Student: Which surface of the DUF302 domain-containing protein from a Bdellovibrionales bacterium does this nanobody cover? Both chains are numbered sequentially, without an antibody scheme.

Target: MKLLLTLLVAGMFNAPTAWSAAGLVSVASQNDVQRTVDLLKQKAKTFGFEVVLVLDNASKTKDKKHGKLLLLDNPKHEWPLLSKSDTIGVDLPLKVLTFADKEGQVWMTYMDPRSIAARHNVSDSDEAEKLADALSSLTLVAATGKRQN

Starting nanobody: QVQLVESGGGSVQAGGSLRLSCVASGDISSIRVFGWFRQAPGKEREGVAALARRTGIAYYADSVKGRFTVSLDNAKNTVYLQMNSLKPEDTALYYCAAGSFTPGPSGGYLLIVYWGQGTQVTVSA

Folding the sequences together gives this model.
């Protein structure tokens, strides 16, 4: 039997949490934080996103190199969501947090746009589905993408 | 768990075509996105194409846009990469990948990336 070797990268959160991660999606990266962010920025337009802002030190640890937050704008799919809810703008534009955990594993973490829509009572949104698919595709490509420096 | 098996690689002269196939098995319902990647000798692996499973929307690297087409046959759980107008710089080991939602700690999800073994594409001048 030929068994294709598949690498399963499980997210490792070392502490018991008193908080819910509901709606979060985490993607392991094979690159360091800076390179992961550079790939996200480089590839964003391919998936319909514009990078609005990059916030350094967005994951506050003893090592300030652990986190960067990207704000990603997609007016085509975000404008219809904004028109359907008075409150959804608190969760838009979309954000991807890139950080290194205590073992040195780099992660990209974002709130699933479908969960964002549900939180604001915007049910059955094609726009949220398209945003979710775009983020999954972008983060997949950035996880093992070509280095740029 | 997801298993991916690529096929369809080979040697072709510049200007030729090849179609790569990737058969998915296992927990297929959890797959959200497929990707094709390639790694040329001495280079890092790079993303070539991605396909969102639910919407069918495809994304391409600039270097292959207009020449390559990714598609999915849901009935066969098979992702294709049709490669036309091949160039020597397309020579690489091509990998299929799948991003799968797996329950994570504290009620979140992981997007776990599964990889195939790769299939070689060689384009001669």
């Amino acid at each position: 039997m030929k068994l294709l070797l598949t690498l399963l990268v499980a997210g490792m959160f070392n502490a018991p949490t008193a908080w819910s991660a509901a709606g979060l999606v985490s993607v392991a990266s094979q690159n360091d934080v800076q390179r992961t962010v550079d790939l996200l920025k480089q590839k964003a337009k391919t998936f319909g996103f514009e990078v609005v802002l990059v916030l350094d030190n967005a994951s506050k640890t003893k090592d300030k190199k652990h986190g960067k937050l990207l704000l990603l704008d997609n007016p085509k799919h975000e404008w219809p969501l904004l028109s359907k809810s008075d409150t959804i703008g608190v969760d838009l534009p979309l954000k991807v947090l890139t950080f290194a955990d205590k073992e040195g594993q780099v992660w990209m973490t974002y709130m699933d746009p479908r969960s964002i829509a549900a939180r604001h009572n915007v049910s059955d949104s094609d726009e949220a589905e398209k945003l979710a698919d775009a983020l999954s595709s972008l983060t997949l490509v950035a996880a093992t993408g070509k280095r740029q420096n | 768990q997801v298993q991916l098996v690529e096929s369809g690689g080979g040697s072709v002269q510049a200007g030729g075509s090849l179609r790569l196939s990737c058969v998915a098995s296992g927990d297929i319902s959890s797959i959200r996105v497929f990707g094709w990647f390639r790694q040329a000798p001495g280079k890092e692996r790079e993303g070539v194409a991605a396909l969102a499973r639910r919407t069918g929307i495809a994304y391409y690297a600039d270097s292959v846009k207009g020449r390559f087409t990714v598609s999915l046959d849901n009935a066969k759980n098979t992702v294709y990469l049709q490669m036309n107008s091949l160039k020597p710089e397309d020579t690489a080991l091509y990998y299929c990948a799948a991003g799968s939602f797996t329950p994570g700690p504290s009620g979140g999800y992981l997007l776990i990336v599964y990889w195939g073994q790769g299939t070689q594409v060689t384009v001669s001048a």

Tutor: It covers the target's strand from Leu24 to Ala28, the loop before it, and a helix running through Asp133 and Leu140, with Thr46 and Phe47 alongside. All structures and effects here come from a prediction model, and real binding may differ. We compare each trial with the best design so far, called the reference.

Student: The binder's Ser106, in CDR3, touches the target's Ala21 and shares a backbone hydrogen bond with it. Is S106F predicted to strengthen or weaken binding?

Tutor: Neither, so the reference stays. The pose shifts, Phe106 meets the target's Phe99 and Trp107, and the binder's Glu44 loses its salt bridge to target Arg147. Gains and losses may cancel.

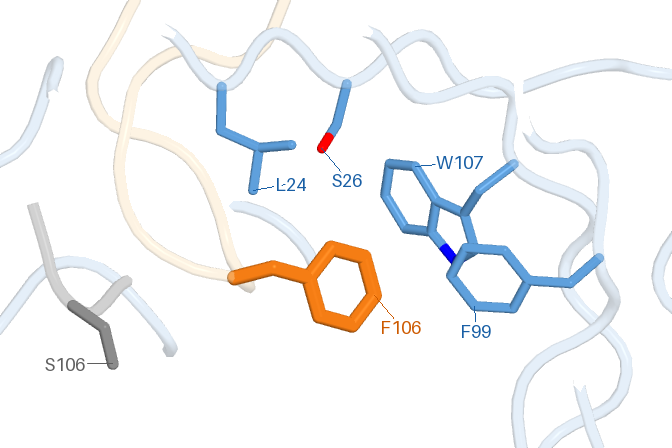
S106F near target Phe99 and Trp107, with the old binder laid onto the new pose, the old side chain gray, the new one orange and target residues blue. Here and below, any dashes link polar atoms that lie close in one sampled model; the description keeps to bonds found in a majority of the models.

Student: Tyr59 in CDR2 rests against the target's Thr46, Phe47 and Ser137. Is binding impaired by Y59V?

Tutor: Yes, severely, in the prediction, and the model finds no reliable pose. Valine probably cannot span the patch that the ring covers.

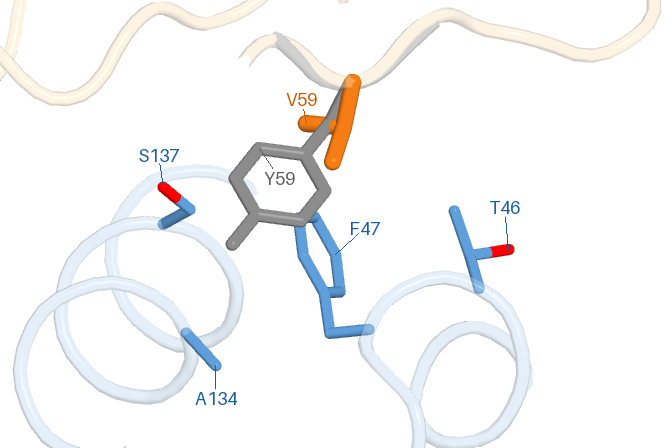
Y59V with target Thr46, Phe47 and Ser137.

Student: Does Y59I, at that same patch, strengthen binding?

Tutor: No, predicted binding gets far weaker, again without a dependable pose. Both substitutions suggest that hydrophobicity alone cannot replace tyrosine's reach and flat face.

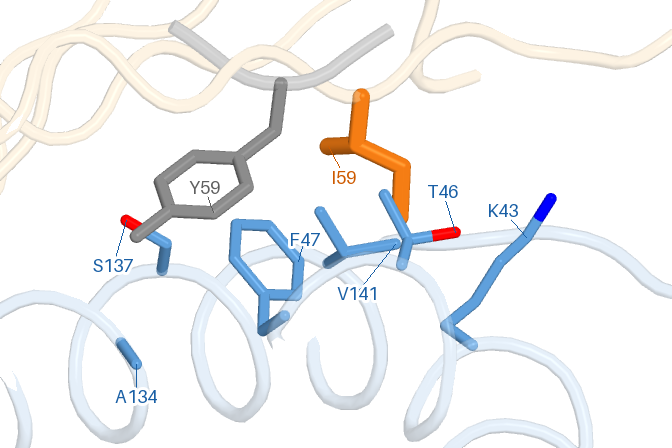
Y59I with target Thr46, Phe47, Ser137 and Val141.

Student: In CDR3, Leu110 touches the target's Trp107 and Val113 touches its Leu140. True or false: L110N/V113I makes a weaker binder.

Tutor: False, it is predicted to be stronger and becomes the reference. Asn110 only grazes the target's Ser26 and Trp107, Ile113 stays on Leu140, and Glu44's salt bridge to Arg147 goes. Isoleucine may fit more snugly, but neither edit can be credited alone.

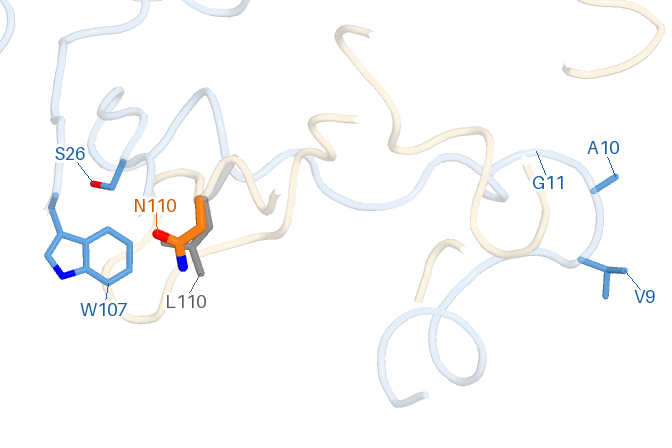
L110N with target Ser26 and Trp107.

Student: With Ile113 now against the target's Leu140, should I113E be considered a downgrade?

Tutor: Yes, a large predicted downgrade, with no trustworthy pose. Burying a carboxylate against leucine would probably cost it its water without supplying a partner.

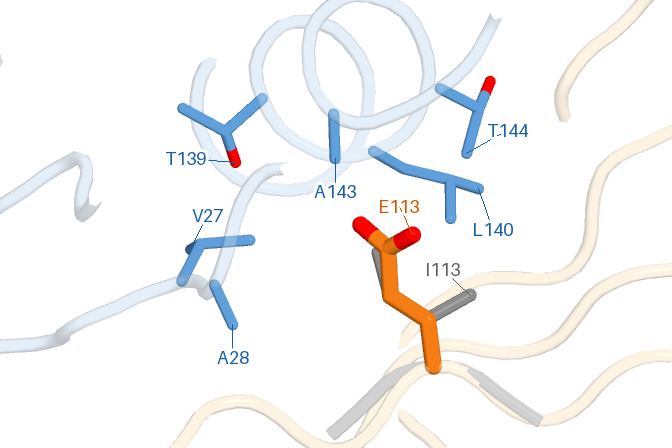
I113E laid onto the earlier design's pose, with target Val27, Leu140 and Ala143.

Student: Phe101 in CDR3 lies on the target's Val25. Is F101L predicted to strengthen or weaken binding?

Tutor: To strengthen it, so it joins the reference. Leu101 keeps the Val25 contact, though the binder's Ile57 leaves target Lys130. A smaller hydrophobic group may settle more easily against the strand.

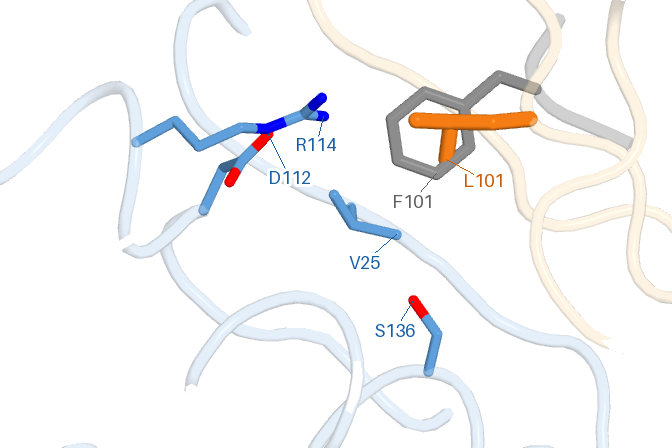
F101L with target Val25, Arg114 and Ser136.

Student: Back to Ile113, on the target's Leu140. Is binding impaired by I113M?

Tutor: Yes, the model expects it to be greatly impaired. Met113 reaches the target's Ala143 and Thr144 as well as Leu140, so extra contacts are no guarantee. The site may prefer a compact, branched side chain to a long, flexible one.

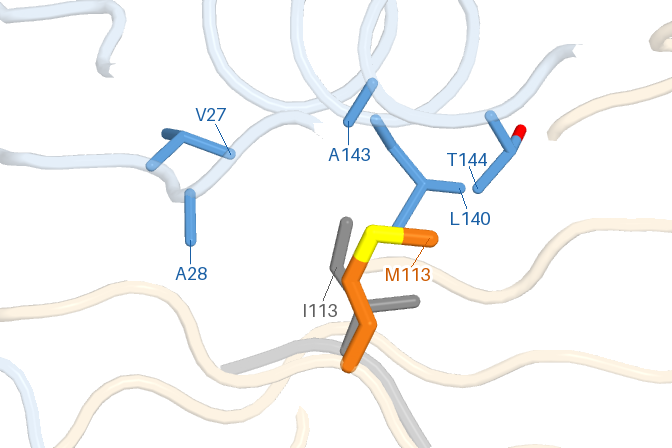
I113M with target Leu140, Ala143 and Thr144.

Student: Val33 in CDR1 sits against Ser136, Ser137 and Leu140 of the target helix. Does V33H strengthen binding?

Tutor: No, predicted binding is much weaker and the pose becomes uncertain. A larger, polar ring probably fits poorly so close to the helix.

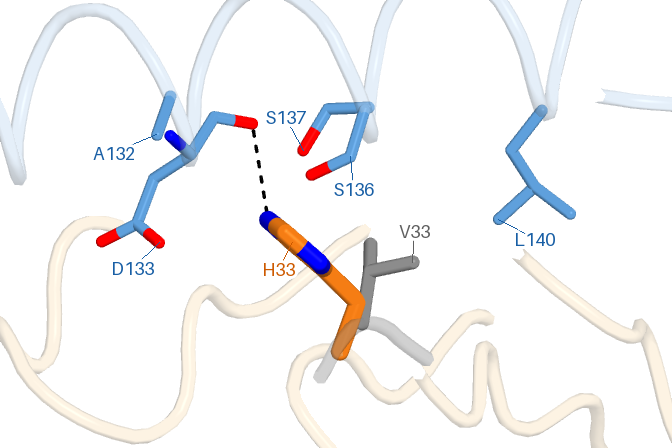
V33H with target Ser136, Ser137 and Leu140.

Student: Ala52 in CDR2 touches the target's Asp133. True or false: A52G weakens binding.

Tutor: False, predicted binding improves, and we carry it forward. Gly52 only brushes Asp133 and Ser137, but the binder's Arg45, Thr55 and Ile57 gain contacts with target Thr144, Glu129 and Lys130, respectively. Removing the methyl may let the loop settle closer to the helix.

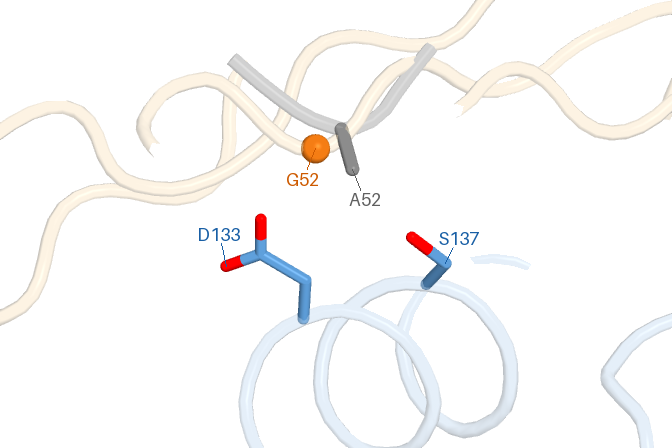
A52G with target Asp133 and Ser137.

Student: Gly108 in CDR3 skims the target's Ala21, Ala22 and Leu24. Should G108S be considered a downgrade?

Tutor: No, it is a lateral move in the prediction, and we keep glycine. Ser108 rests on Ala21, while the binder's Ser106 and Gly107 gain backbone hydrogen bonds to target Ala22 and Gly23. Ordering these loops may cost as much as the bonds return.

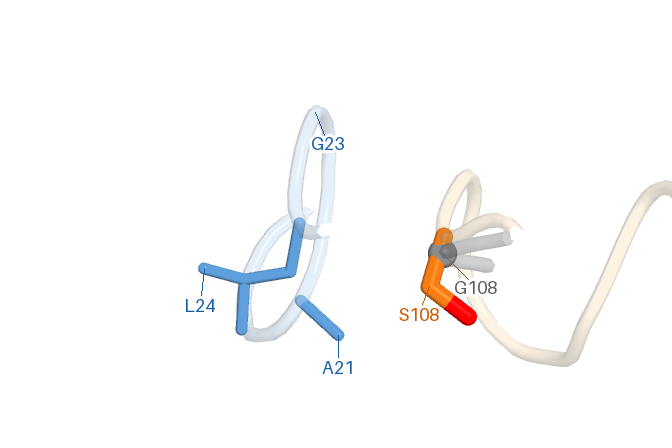
G108S with target Ala21, Gly23 and Leu24.

Student: Phe34 in CDR1 grazes the target's Leu140, and Gly107 in CDR3 grazes its Ser20, Ala21 and Ala22. Is F34I/G107A predicted to strengthen or weaken binding?

Tutor: To weaken it. Ile34 has no steady target contact, and Ala107 just brushes Ala21 and Ala22. Such light contacts explain little. Altered nanobody packing or loop shape could be responsible, and the edits cannot be separated.

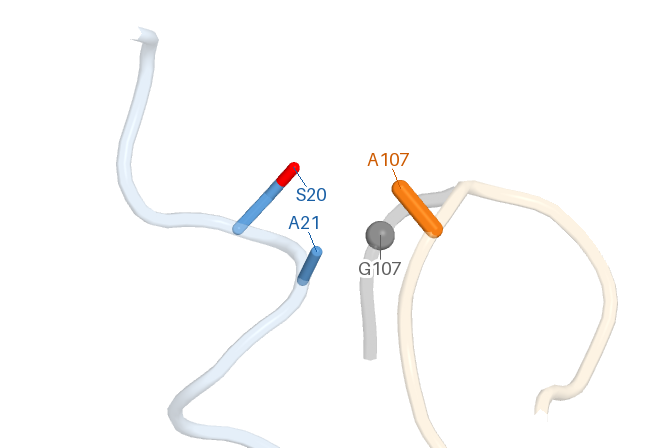
G107A with target Ser20 and Ala21.

Student: Tyr109 in CDR3 makes backbone hydrogen bonds with the target's Leu24 and Ser26. Is binding impaired by Y109F?

Tutor: No, predicted binding is preserved, and the reference stands. Phe109 keeps both backbone pairings, so the hydroxyl seems dispensable.

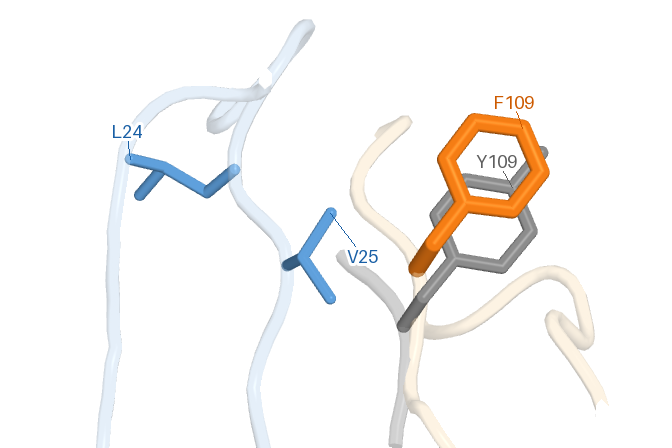
Y109F with target Leu24 and Val25.

Student: Thr55 in CDR2 touches the target's Glu129 and Lys130 and hydrogen-bonds to Asp133 through backbone and side chain. Ile113 still sits on Leu140. Does T55F/I113L strengthen binding?

Tutor: No, it is predicted to be far weaker. Phe55 lies against the target's Asp126, Glu129 and Lys130 without the bonds to Asp133, while Leu113 keeps Leu140. Losing those bonds is a plausible cause, but leucine's different branching may also matter.

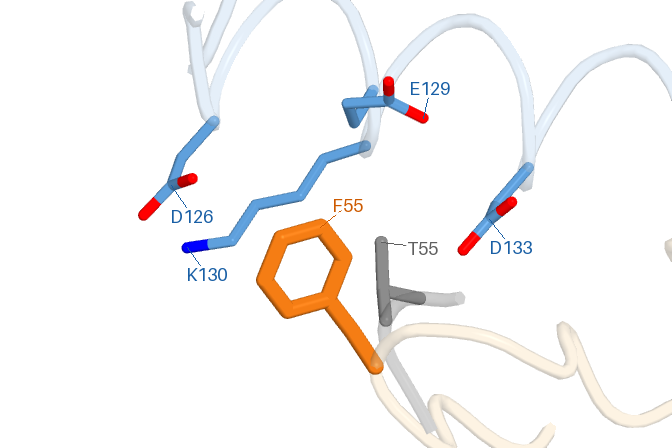
T55F with target Asp126, Glu129, Lys130 and Asp133.

Student: Leu111 in CDR3 pairs its backbone with the target's Ser26 and touches Val27 and Ser136. True or false: L111I makes a weaker binder.

Tutor: True, according to the model. Ile111 retains Ser26 and Val27 but trades Ser136 for Val25, and the binder's Arg45 leaves Thr144. Leucine's shape seems better at bridging strand and helix.

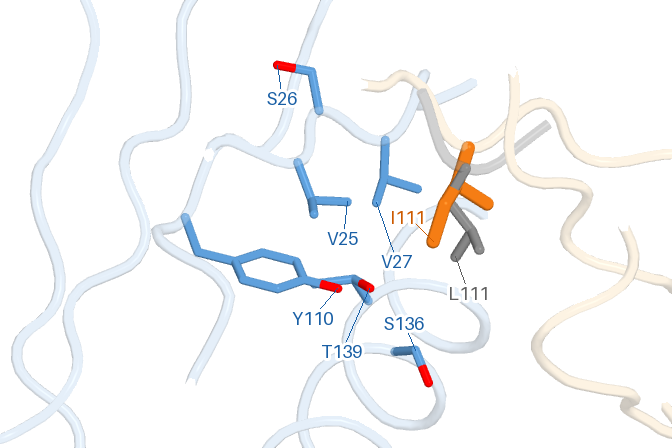
L111I with target Val25, Ser26, Val27 and Ser136.

Student: Returning to Tyr109 and its backbone bonds with target Leu24 and Ser26, should Y109V be considered a downgrade?

Tutor: No, the prediction is essentially level, so tyrosine stays. Val109 keeps the bonds and touches target Val25, which the binder's Leu101 gives up. Along with Y109F, this suggests that the backbone does the work here.

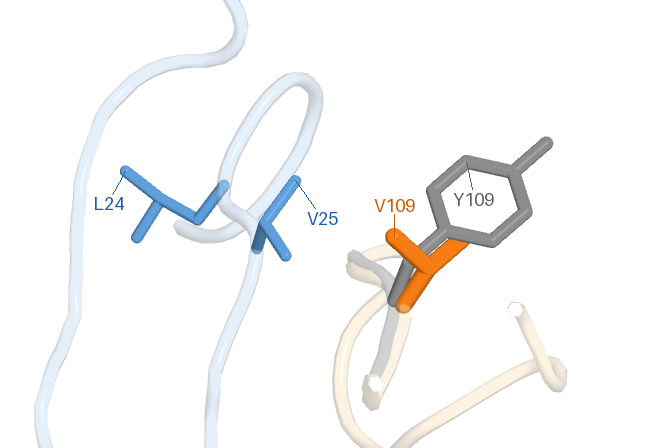
Y109V with target Leu24 and Val25.

Student: Arg32 in CDR1 forms a salt bridge with the target's Asp133 but lies near its like-charged Arg114. Is R32Y predicted to strengthen or weaken binding?

Tutor: To weaken it. Tyr32 only grazes Arg114, the salt bridge is gone, and the binder's Arg45 loses Thr144. The attraction apparently outweighs the nearby repulsion.

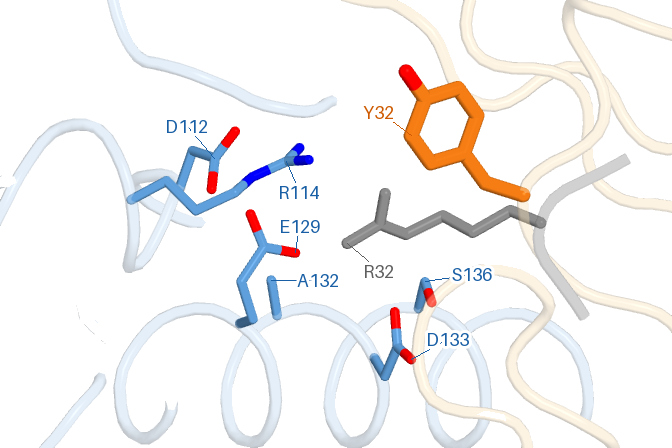
R32Y with target Arg114 and Asp133.

Student: Which design comes out best overall?

Tutor: The one carrying A52G/F101L/L110N/V113I, with a confidently modelled interface and far better predicted binding than the start.

Its sequence: QVQLVESGGGSVQAGGSLRLSCVASGDISSIRVFGWFRQAPGKEREGVAALGRRTGIAYYADSVKGRFTVSLDNAKNTVYLQMNSLKPEDTALYYCAAGSLTPGPSGGYNLIIYWGQGTQVTVSA

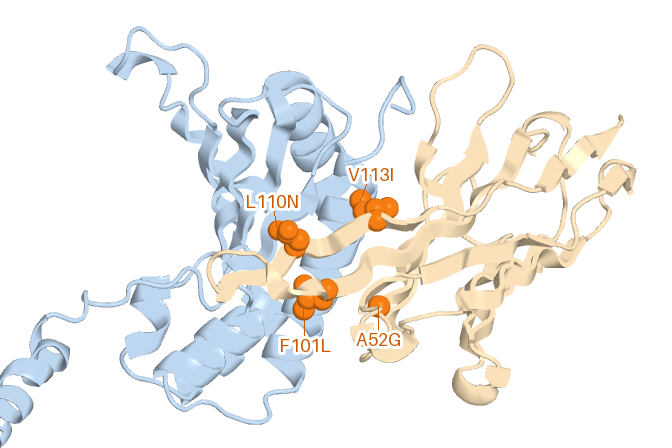
The whole final complex, with the target pale blue, the binder pale orange and the side chains that differ from the start as orange spheres.

Student: So what does this target want from a binder?

Tutor: The predictions favor backbone pairing with its Leu24 and Ser26 through binder positions 109 and 111. The side chain can vary at 109, while leucine suits both 111 and 101. Around the target's Leu140, they favor compact hydrophobic groups, Val33 and Ile113, beside the framework's Phe37. Tyr59 should cover the target's Thr46 and Phe47.

At the helix's charged end, they favor Arg32 and Thr55 engaging target Asp133, Arg54 pairing with Glu129, and glycine leaving room at binder position 52. They argue against a charged or long side chain at 113, a bulky polar one at 33, a branched aliphatic one at 59, and giving up the partners of Asp133.